Target, a flavodoxin-like domain-containing protein from Paenibacillus: MITKAIYYFSLTGKTAALVEDINQQDFPVIRLNNKDPKQFEFGNEEVIVIGSPTYGRGVPPMYFKQIINELRSLTGRKIGLFGSGNTIYGEDFCGAIDTLEELLKQNNEIIFKYKFEGYPTDKVKNKFYEMLKLD

Starting binder, a nanobody: EVKLVESGGGLVQPGGSLRLSCAASGSISKFLFIGWYRQTPGKQRDLVADILMRIGTNYGDSVKGRFTISRDNTKNTVYLQMNSLKPEDTAVYYCYGEDLSGREYWGQGTQVTVSS

Co-folded model of the target and the binder:
Amino acid sequence: MITKAIYYFSLTGKTAALVEDINQQDFPVIRLNNKDPKQFEFGNEEVIVIGSPTYGRGVPPMYFKQIINELRSLTGRKIGLFGSGNTIYGEDFCGAIDTLEELLKQNNEIIFKYKFEGYPTDKVKNKFYEMLKLD
Amino acid sequence: EVKLVESGGGLVQPGGSLRLSCAASGSISKFLFIGWYRQTPGKQRDLVADILMRIGTNYGDSVKGRFTISRDNTKNTVYLQMNSLKPEDTAVYYCYGEDLSGREYWGQGTQVTVSS
């Protein structure tokens, strides 16, 4: 059985909506907004899925900086990345997910990167669920 | 190897303004964080402001609303606009960069003194 978890940060609720129906016995879901960044540690999961808004406005830079060393400590993991964005800002607002990819790919395997816009429809959610099906 | 060189410090009256510049000898696009710390004698360096690559800016609580950080990637320069300066802002200001692997780069520091 592959150990796995979703860790996500969400400001507008759109990122949270993508994971709201996931059975947490099968795939634990941890919301970072309420975690003390000075004490936060990732678990020992083989697969770590990280969710963040893609345009930067929803992720406080101080929070990200306070956990940066914990992010760097991840090695040998399979990493999925997902997040919401606004296409009006173009490719620069894929920044949080693209920055996480650049940081994490040095010592880990990036297994997917999934970006979506707006409140997720069932089609968007089902596509995400297919990415979570791990061998 | 990137070097960071600060300029723009000096003496200013309370309520005044200064603009600090940090010139890099190489591309600043390599930095995960780039920005400014300050230090008073006998204290640790404190975050003033920084830019987290493609995500956003962050400010220390005591400078929010008064200071603005910006960058010009074509000039490899980072700026700190300091408005409404207070005596408590008196410090040595350091330009700081940190790359994706966590390697730190520090400038030599520039003195800012706010005194009537």
């Amino acid at each position: 059985m592959i150990t796995k978890a979703i860790y996500y940060f969400s400001l507008t609720g759109k990122t949270a909506a993508l994971v709201e129906d996931i059975n947490q016995q099968d795939f634990p879901v941890i919301r970072l907004n309420n975690k003390d960044p000075k004490q936060f540690e990732f678990g020992n999961e083989e697969v770590i899925v990280i969710g963040s808004p893609t345009y930067g406005r929803g992720v406080p830079p101080m929070y990200f900086k306070q956990i940066i060393n914990e992010l760097r400590s991840l090695t040998g993991r399979k990493i999925g990345l997902f997040g919401s964005g606004n296409t009006i800002y173009g490719e620069d607002f894929c920044g949080a997910i693209d920055t996480l990819e650049e940081l994490l790919k040095q010592n880990n395997e990036i297994i997917f990167k999934y970006k979506f816009e707006g409140y997720p429809t069932d089609k968007v959610k089902n596509k995400f669920y297919e990415m979570l099906k791990l061998d | 190897e990137v070097k960071l060189v600060e300029s723009g410090g000096g003496l200013v009256q309370p309520g005044g303004s200064l603009r600090l510049s940090c010139a890099a000898s190489g591309s600043i696009s390599k930095f995960l964080f780039i920005g400014w710390y300050r230090q008073t004698p006998g204290k640790q360096r404190d975050l003033v402001a920084d830019i987290l690559m493609r995500i956003g800016t962050n400010y220390g609580d005591s400078v929010k609303g008064r200071f603005t950080i910006s960058r010009d990637n074509t000039k490899n320069t980072v700026y700190l606009q300091m408005n409404s300066l207070k005596p408590e802002d008196t410090a040595v200001y350091y330009c700081y960069g940190e790359d994706l692997s966590g390697r730190e780069y520090w400038g030599q520091g520039t003195q800012v003194t706010v005194s009537s």

The site is mostly helical. One stretch of the target presents Pro61, Met62, Phe64, Lys65, Ile68 and Arg72, with Val59 in an adjoining loop. Another presents Gly95, Ala96, Asp98, Thr99, Glu102, Leu103 and Gln106. Numbering runs sequentially along each chain, with no antibody scheme, and all mutations are in the binder.

All structures and effects here are a model's predictions, plausible but unverified by experiment. The starting nanobody, initially the best design so far, has no reliable bound pose.

## Ile55→Phe and Ser101→Gln

This mutant puts an aromatic ring in CDR2 and a longer polar side chain in CDR3, where neither old residue has contacts that can be assigned. The way I see it, the pair is a predicted loss for binding. The pose remains uncertain, and the two effects cannot be separated.

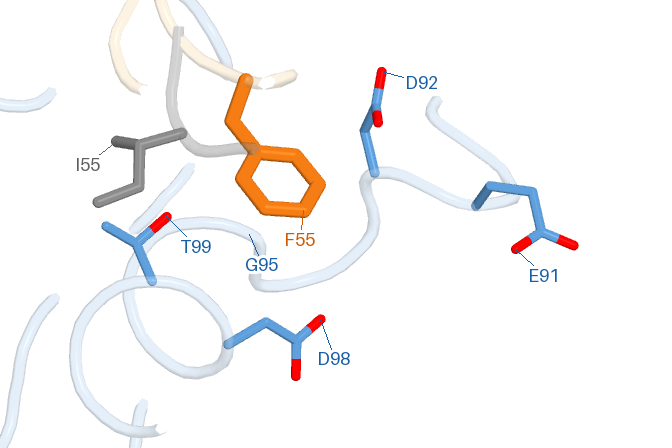
Ile55→Phe near target Asp92, Gly95 and Thr99, with the old binder laid onto the new pose, the old side chain gray, the new one orange and target residues blue. Dashes in these pictures mark polar contacts in a single prediction; the discussion ignores those that don't recur across predictions.

## Ile55→Phe

Here the ring replaces the still unplaced Ile55, with Ser101 retained. Against the target, this makes for a worse binder in the model. No dependable pose emerges to explain why, but phenylalanine is unfavorable even without the glutamine.

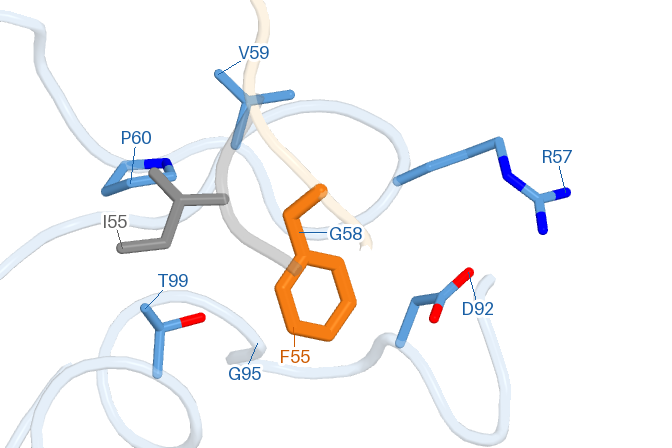
Ile55→Phe near target Val59, Gly95 and Thr99, with the old binder laid onto the new pose.

## Leu100→Glu

Leu100 in CDR3, with no known partners in the starting design, becomes an acid. For binding to the target, the mutation is predicted to be harmful. The complex stays unresolved, though losing a hydrophobic side chain is one possible cost.

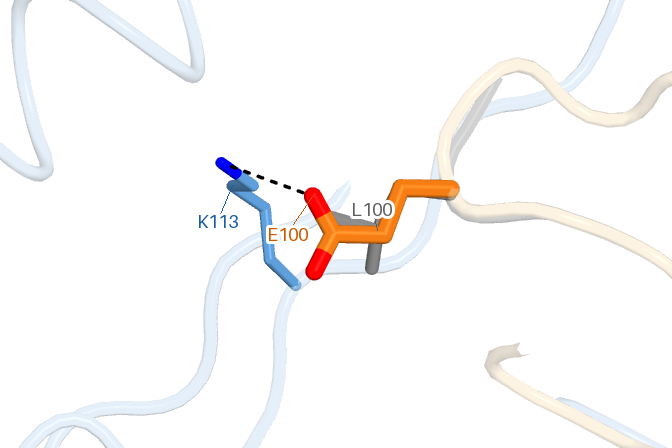
Leu100→Glu near target Lys113, with the old binder laid onto the new pose.

## Ile55→Leu

This mutation keeps the size and hydrophobicity of Ile55, whose contacts are undefined, but moves its branch point. I read it as a loss for predicted binding. Shape may matter here, although there is no trustworthy pose to show how.

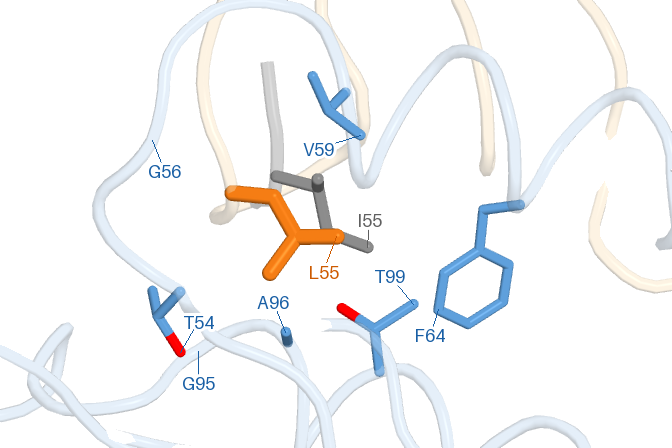
Ile55→Leu with target Val59, Phe64, Ala96 and Thr99.

## Phe33→His

Phe33 in CDR1, also without assigned contacts, takes a smaller, more polar ring. The result is a worse predicted binder against the target. The pose is again uncertain, so a need for a nonpolar ring is only a guess.

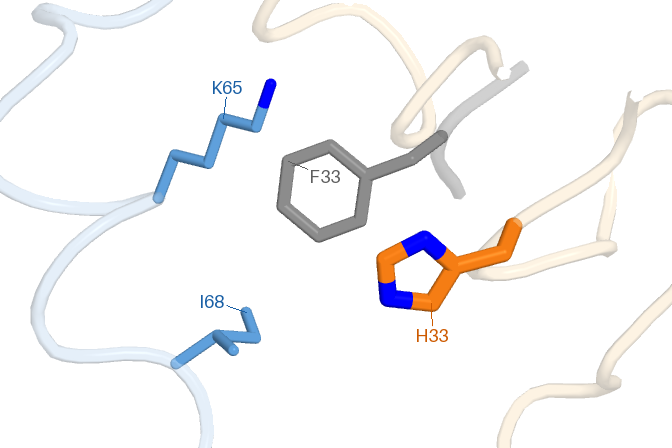
Phe33→His with target Lys65 and Ile68.

## Leu100→Asp

The unplaced Leu100 now becomes the shorter of the two acids. For binding, this is harmful in the model. No firm contacts appear, but the matching result with glutamate suggests that negative charge suits this position poorly.

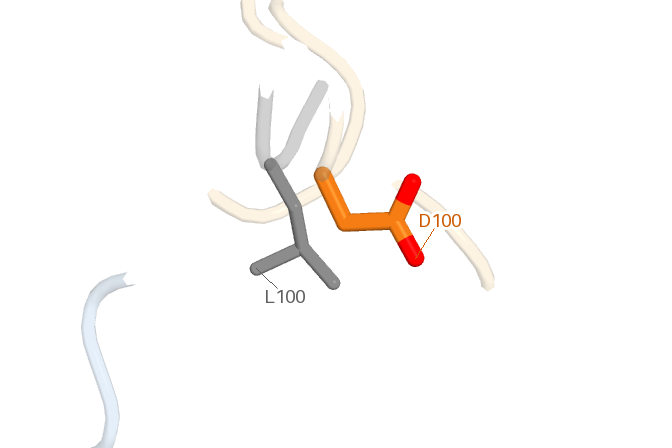
Leu100→Asp, with the old binder laid onto the new pose and no target residue close enough to draw.

## Ile55→Val and Ser101→Pro

This mutant shortens a CDR2 side chain and restricts the CDR3 backbone, at two positions with no established contacts. As I see it, the pair is a computed loss for binding. Without a reliable pose, neither mutation can be singled out, and the starting sequence stays in place.

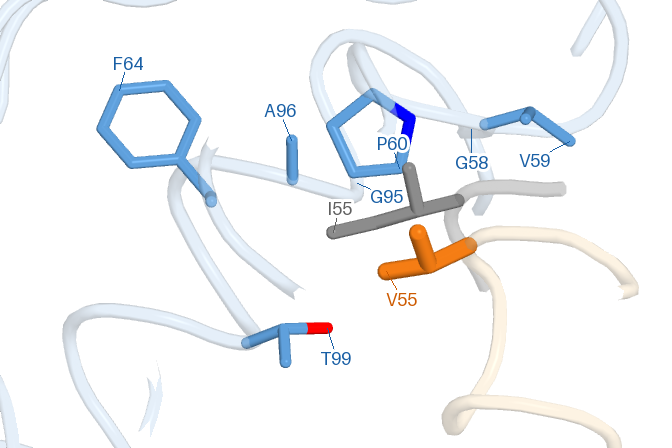
Ile55→Val with target Val59, Phe64, Ala96 and Thr99.

## Asn58→Asp and Ser101→Arg

CDR2 receives a negative charge and CDR3 a positive one, replacing residues whose partners are unknown. Against the target, the pair makes for a better predicted binder, and both mutations carry forward.

There is now a credible pose. Asp58 rests against target Pro61 and forms a salt bridge with target Lys65, while Arg101 only grazes target Arg72 and Gln106. The charge pair may help settle CDR2, but neither mutation is tested alone.

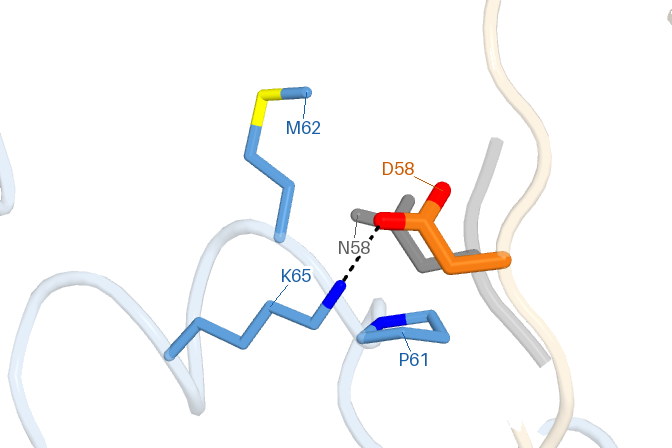
Asn58→Asp with target Pro61, Met62 and Lys65.

## Leu100→Tyr and Gly102→Pro

In the best design so far, Leu100 lies against target Glu102 and Leu103, and its backbone hydrogen-bonds to target Arg72. Binder Gly102 just brushes that arginine. For binding to the target, the two mutations are predicted to be very harmful.

The model can no longer place the binder reliably. A bulky ring or a stiffened backbone could each disturb the way CDR3 meets the arginine.

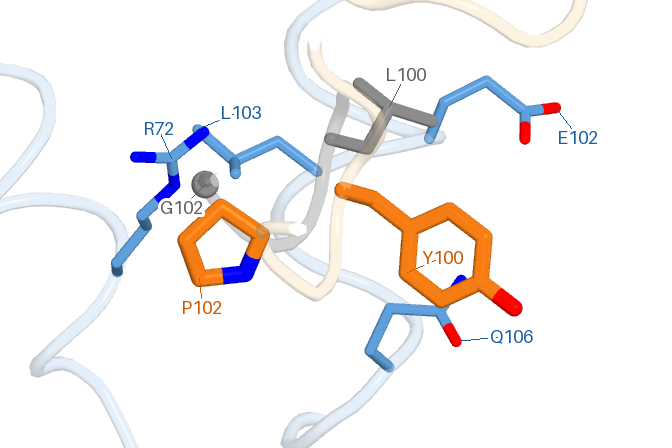
Leu100→Tyr and Gly102→Pro with target Arg72, Glu102, Leu103 and Gln106.

## Met53→Arg

Met53 in CDR2 contacts target Thr99 through both packing and a backbone hydrogen bond. The way I see it, arginine here is a predicted loss for binding. The pose becomes uncertain. Arginine could in principle make the same backbone bond, so its charge or bulk is the likelier problem.

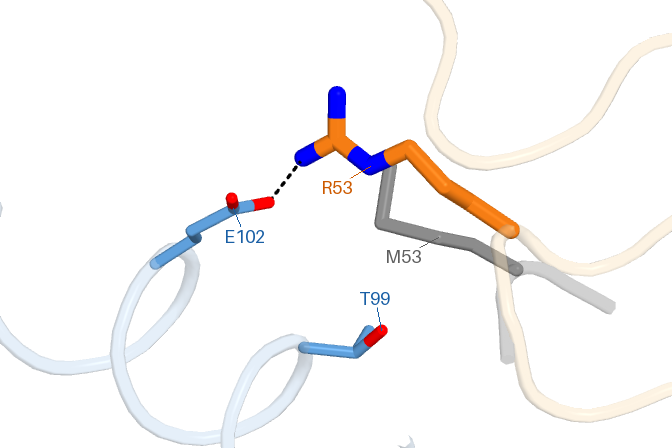
Met53→Arg with target Thr99 and Glu102.

## Thr57→Tyr

Thr57 in CDR2 has only a glancing contact with target Pro61. Against the target, tyrosine makes for a much worse modelled binder, with no settled pose. So light a contact does not explain the size of the effect. The ring may crowd the interface or alter the loop.

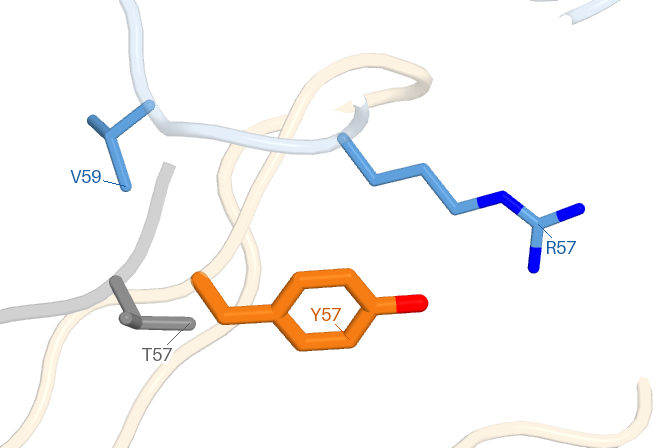
Thr57→Tyr with target Arg57 and Val59.

## Leu52→Ile

Leu52 in CDR2 sits against target Pro61, Phe64 and Lys65. For binding to the target, its isomer is predicted to be beneficial, and this mutant becomes the best design so far.

The pose shifts, with Ile52 touching target Pro61, Met62 and Lys65. Binder Met53 picks up target Pro61 and Phe64, and Asp58 reaches target Met62. Meanwhile, binder Leu32 and Phe33 leave target Phe64, and Arg54 leaves target Gly95. Branching closer to the backbone probably seats CDR2 better as a whole.

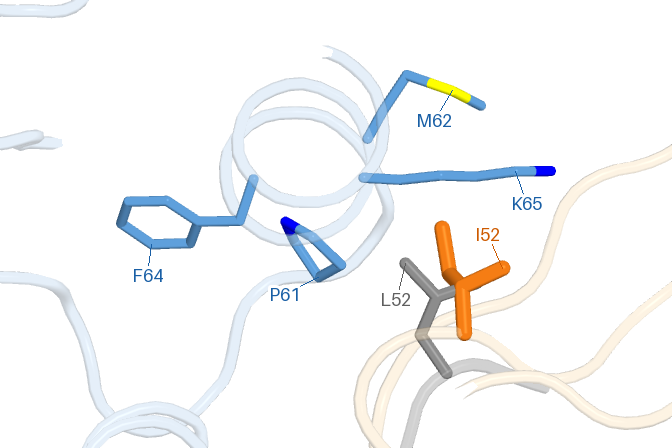
Leu52→Ile with target Pro61, Met62, Phe64 and Lys65.

## Leu100→Met

In the shifted pose, Leu100 touches target Glu102 and keeps its backbone bond to target Arg72. To my eye, methionine is a non-event for predicted binding, so leucine stays.

Met100 preserves both contacts and also reaches target Leu103. A flexible, nonpolar chain of similar size appears to do the same job, and the added contact brings no clear benefit.

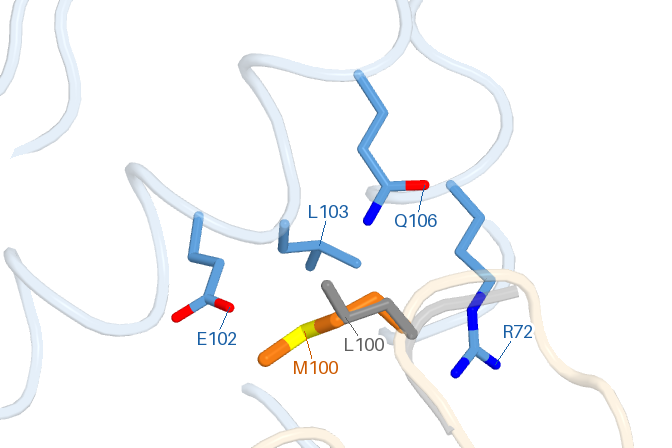
Leu100→Met with target Arg72, Glu102, Leu103 and Gln106.

## Leu32→Phe and Ile55→Val

Leu32 in CDR1 rests on target Ile68, while Ile55 covers target Pro61, Gly95 and Ala96. Against the target, enlarging the first and trimming the second makes for a worse predicted binder.

Phe32 keeps target Ile68 and adds target Thr99 and Leu103, but Val55 holds no lasting contact. Hydrogen bonds from the Met53 backbone to target Thr99 and from Arg101 to target Gln106 also disappear. Valine may be too short, or the new ring may displace CDR2.

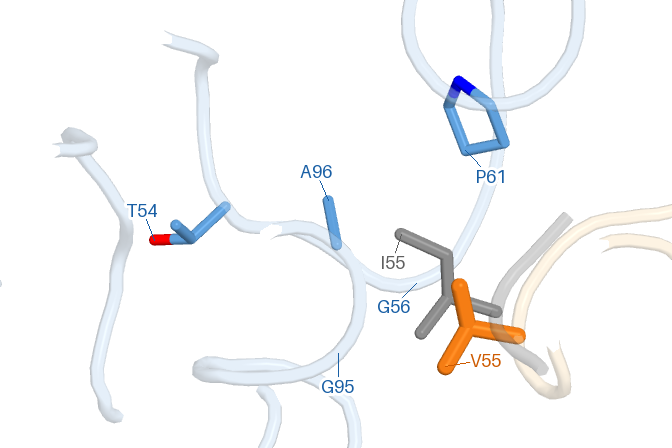
Ile55→Val with target Pro61, Gly95 and Ala96.

## Asp58→Leu

Asp58 touches target Met62 and forms a salt bridge with target Lys65, which leucine cannot do. For binding to the target, the mutation is predicted to be highly beneficial, and it carries forward.

Leu58 stays against target Met62. Binder Leu32 and Phe33 return to target Phe64, and framework Tyr37 gains a hydrogen bond to target Lys65. Ile52 gives up target Met62 and Lys65, and Met53 gives up target Pro61. Leucine is probably a better neighbor for methionine than an acid is. The earlier salt bridge seems dispensable, perhaps because binder Asp50 pairs with the lysine in this design.

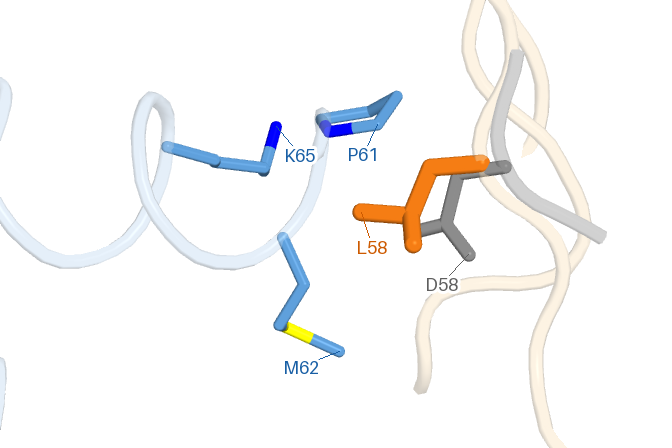
Asp58→Leu with target Pro61, Met62 and Lys65.

## Glu98→Ile and Leu100→Phe

Both old residues hold target Arg72, Glu98 by a salt bridge and Leu100 through its backbone. Leu100 also lies against target Glu102 and Leu103. The way I see it, this pair is a large predicted loss for binding.

No reliable pose survives. Isoleucine cannot pair with the arginine, and the ring may fit poorly at position 100, but the blame cannot be divided.

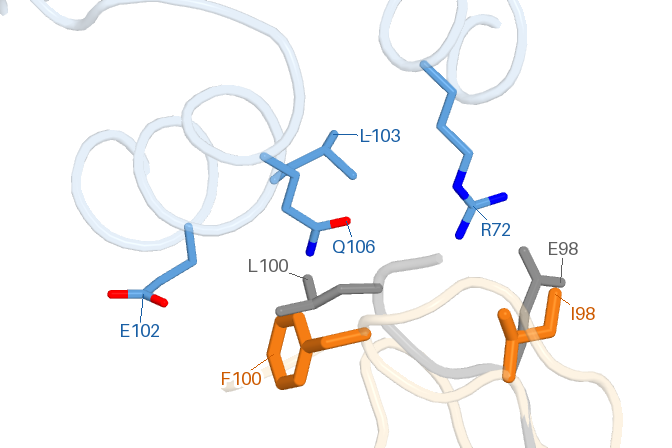
Glu98→Ile and Leu100→Phe with target Arg72, Glu102, Leu103 and Gln106, the mutant laid onto the earlier design's pose.

## Ile55→Ser and Arg101→Ser

Ile55 now nestles against target Phe64, Ala96 and Thr99, whereas Arg101 only skims target Arg72 and Gln106. Against the target, two serines make for a far worse binder in the model.

The binder loses its defined placement. Removing the hydrophobic packing of Ile55 is a plausible cause, but Arg101 arrived when the pose first settled and may matter more than its contacts suggest.

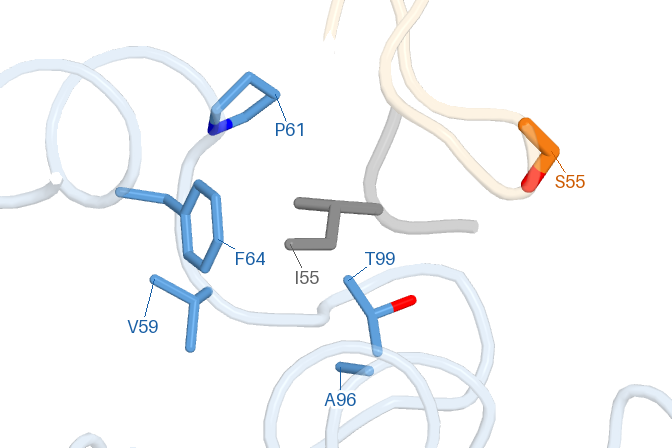
Ile55→Ser with target Phe64, Ala96 and Thr99, the mutant laid onto the earlier design's pose.

## Phe33→Leu and Glu98→Gln

Phe33 spans target Phe64, Lys65 and Ile68, and Glu98 pairs with target Arg72. For binding to the target, removing the ring and the charge is predicted to be very harmful.

Leu33 makes only faint contact with target Lys65, and Gln98 offers a neutral hydrogen bond in place of the salt bridge. Binder Ile52 gains contact with the lysine, but Tyr37 loses its hydrogen bond to it. Both the lost packing and the lost charge could contribute.

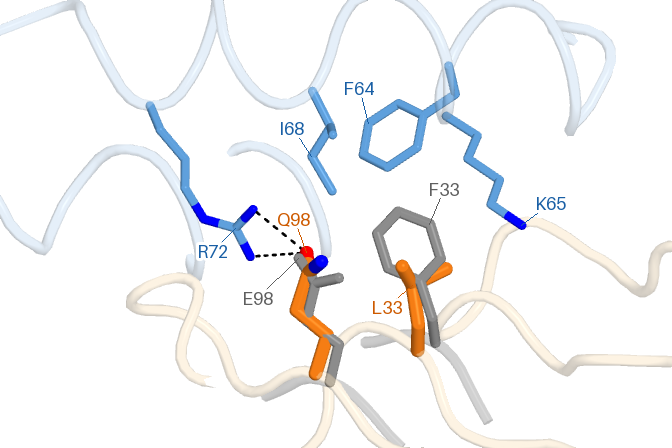
Phe33→Leu and Glu98→Gln with target Phe64, Lys65, Ile68 and Arg72.

## What the target wants

The best design overall is the Asp58→Leu mutant, which differs from the start by Leu52→Ile, Asn58→Leu and Ser101→Arg. It is predicted to bind far better than the starting nanobody, with moderate confidence in its interface.

Final sequence: EVKLVESGGGLVQPGGSLRLSCAASGSISKFLFIGWYRQTPGKQRDLVADIIMRIGTLYGDSVKGRFTISRDNTKNTVYLQMNSLKPEDTAVYYCYGEDLRGREYWGQGTQVTVSS

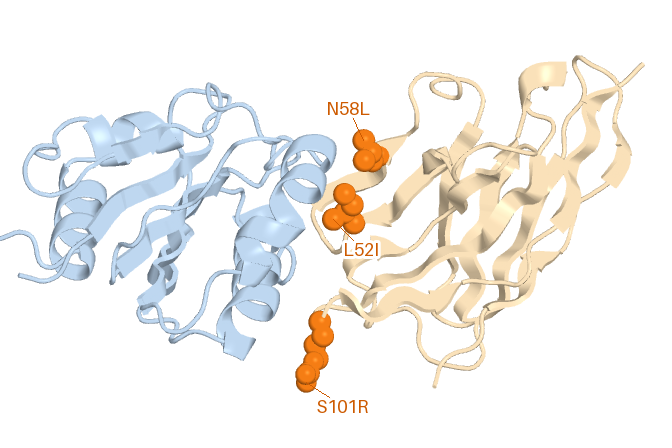
The final complex, with the target pale blue, the binder pale orange and the side chains that differ from the start as orange spheres.

The predictions favor a hydrophobic center built around target Phe64, which binder Leu32, Phe33, Ile52 and Ile55 all touch. The two CDR1 residues also cover target Ile68, Ile52 meets target Pro61, and Ile55 reaches target Ala96 and Thr99. Shape appears to count: isoleucine is preferred to leucine at both 52 and 55, though the latter comparison lacks a reliable pose. Beside target Met62, position 58 does better with leucine than with an acid. Binder Met53 packs against and backbone-bonds to target Thr99, and Arg54 lies against target Gly95 and Asp98.

The favored design also gives two of the target's basic residues polar partners. Target Lys65 takes a salt bridge from binder Asp50 and a hydrogen bond from Tyr37. Target Arg72 takes a salt bridge from binder Glu98 and backbone bonds from Asp99 and Leu100. Position 100, beside target Glu102 and Leu103, suits leucine or methionine.

The predictions argue against acids at binder position 100, histidine at 33, arginine at 53, phenylalanine at 55 and tyrosine at 57. Rings at 32 or 100, proline in CDR3, leucine at 33, smaller residues at 55 and the removal of Glu98 or Arg101 also fare poorly, but are tested only in pairs, so those cautions are less certain.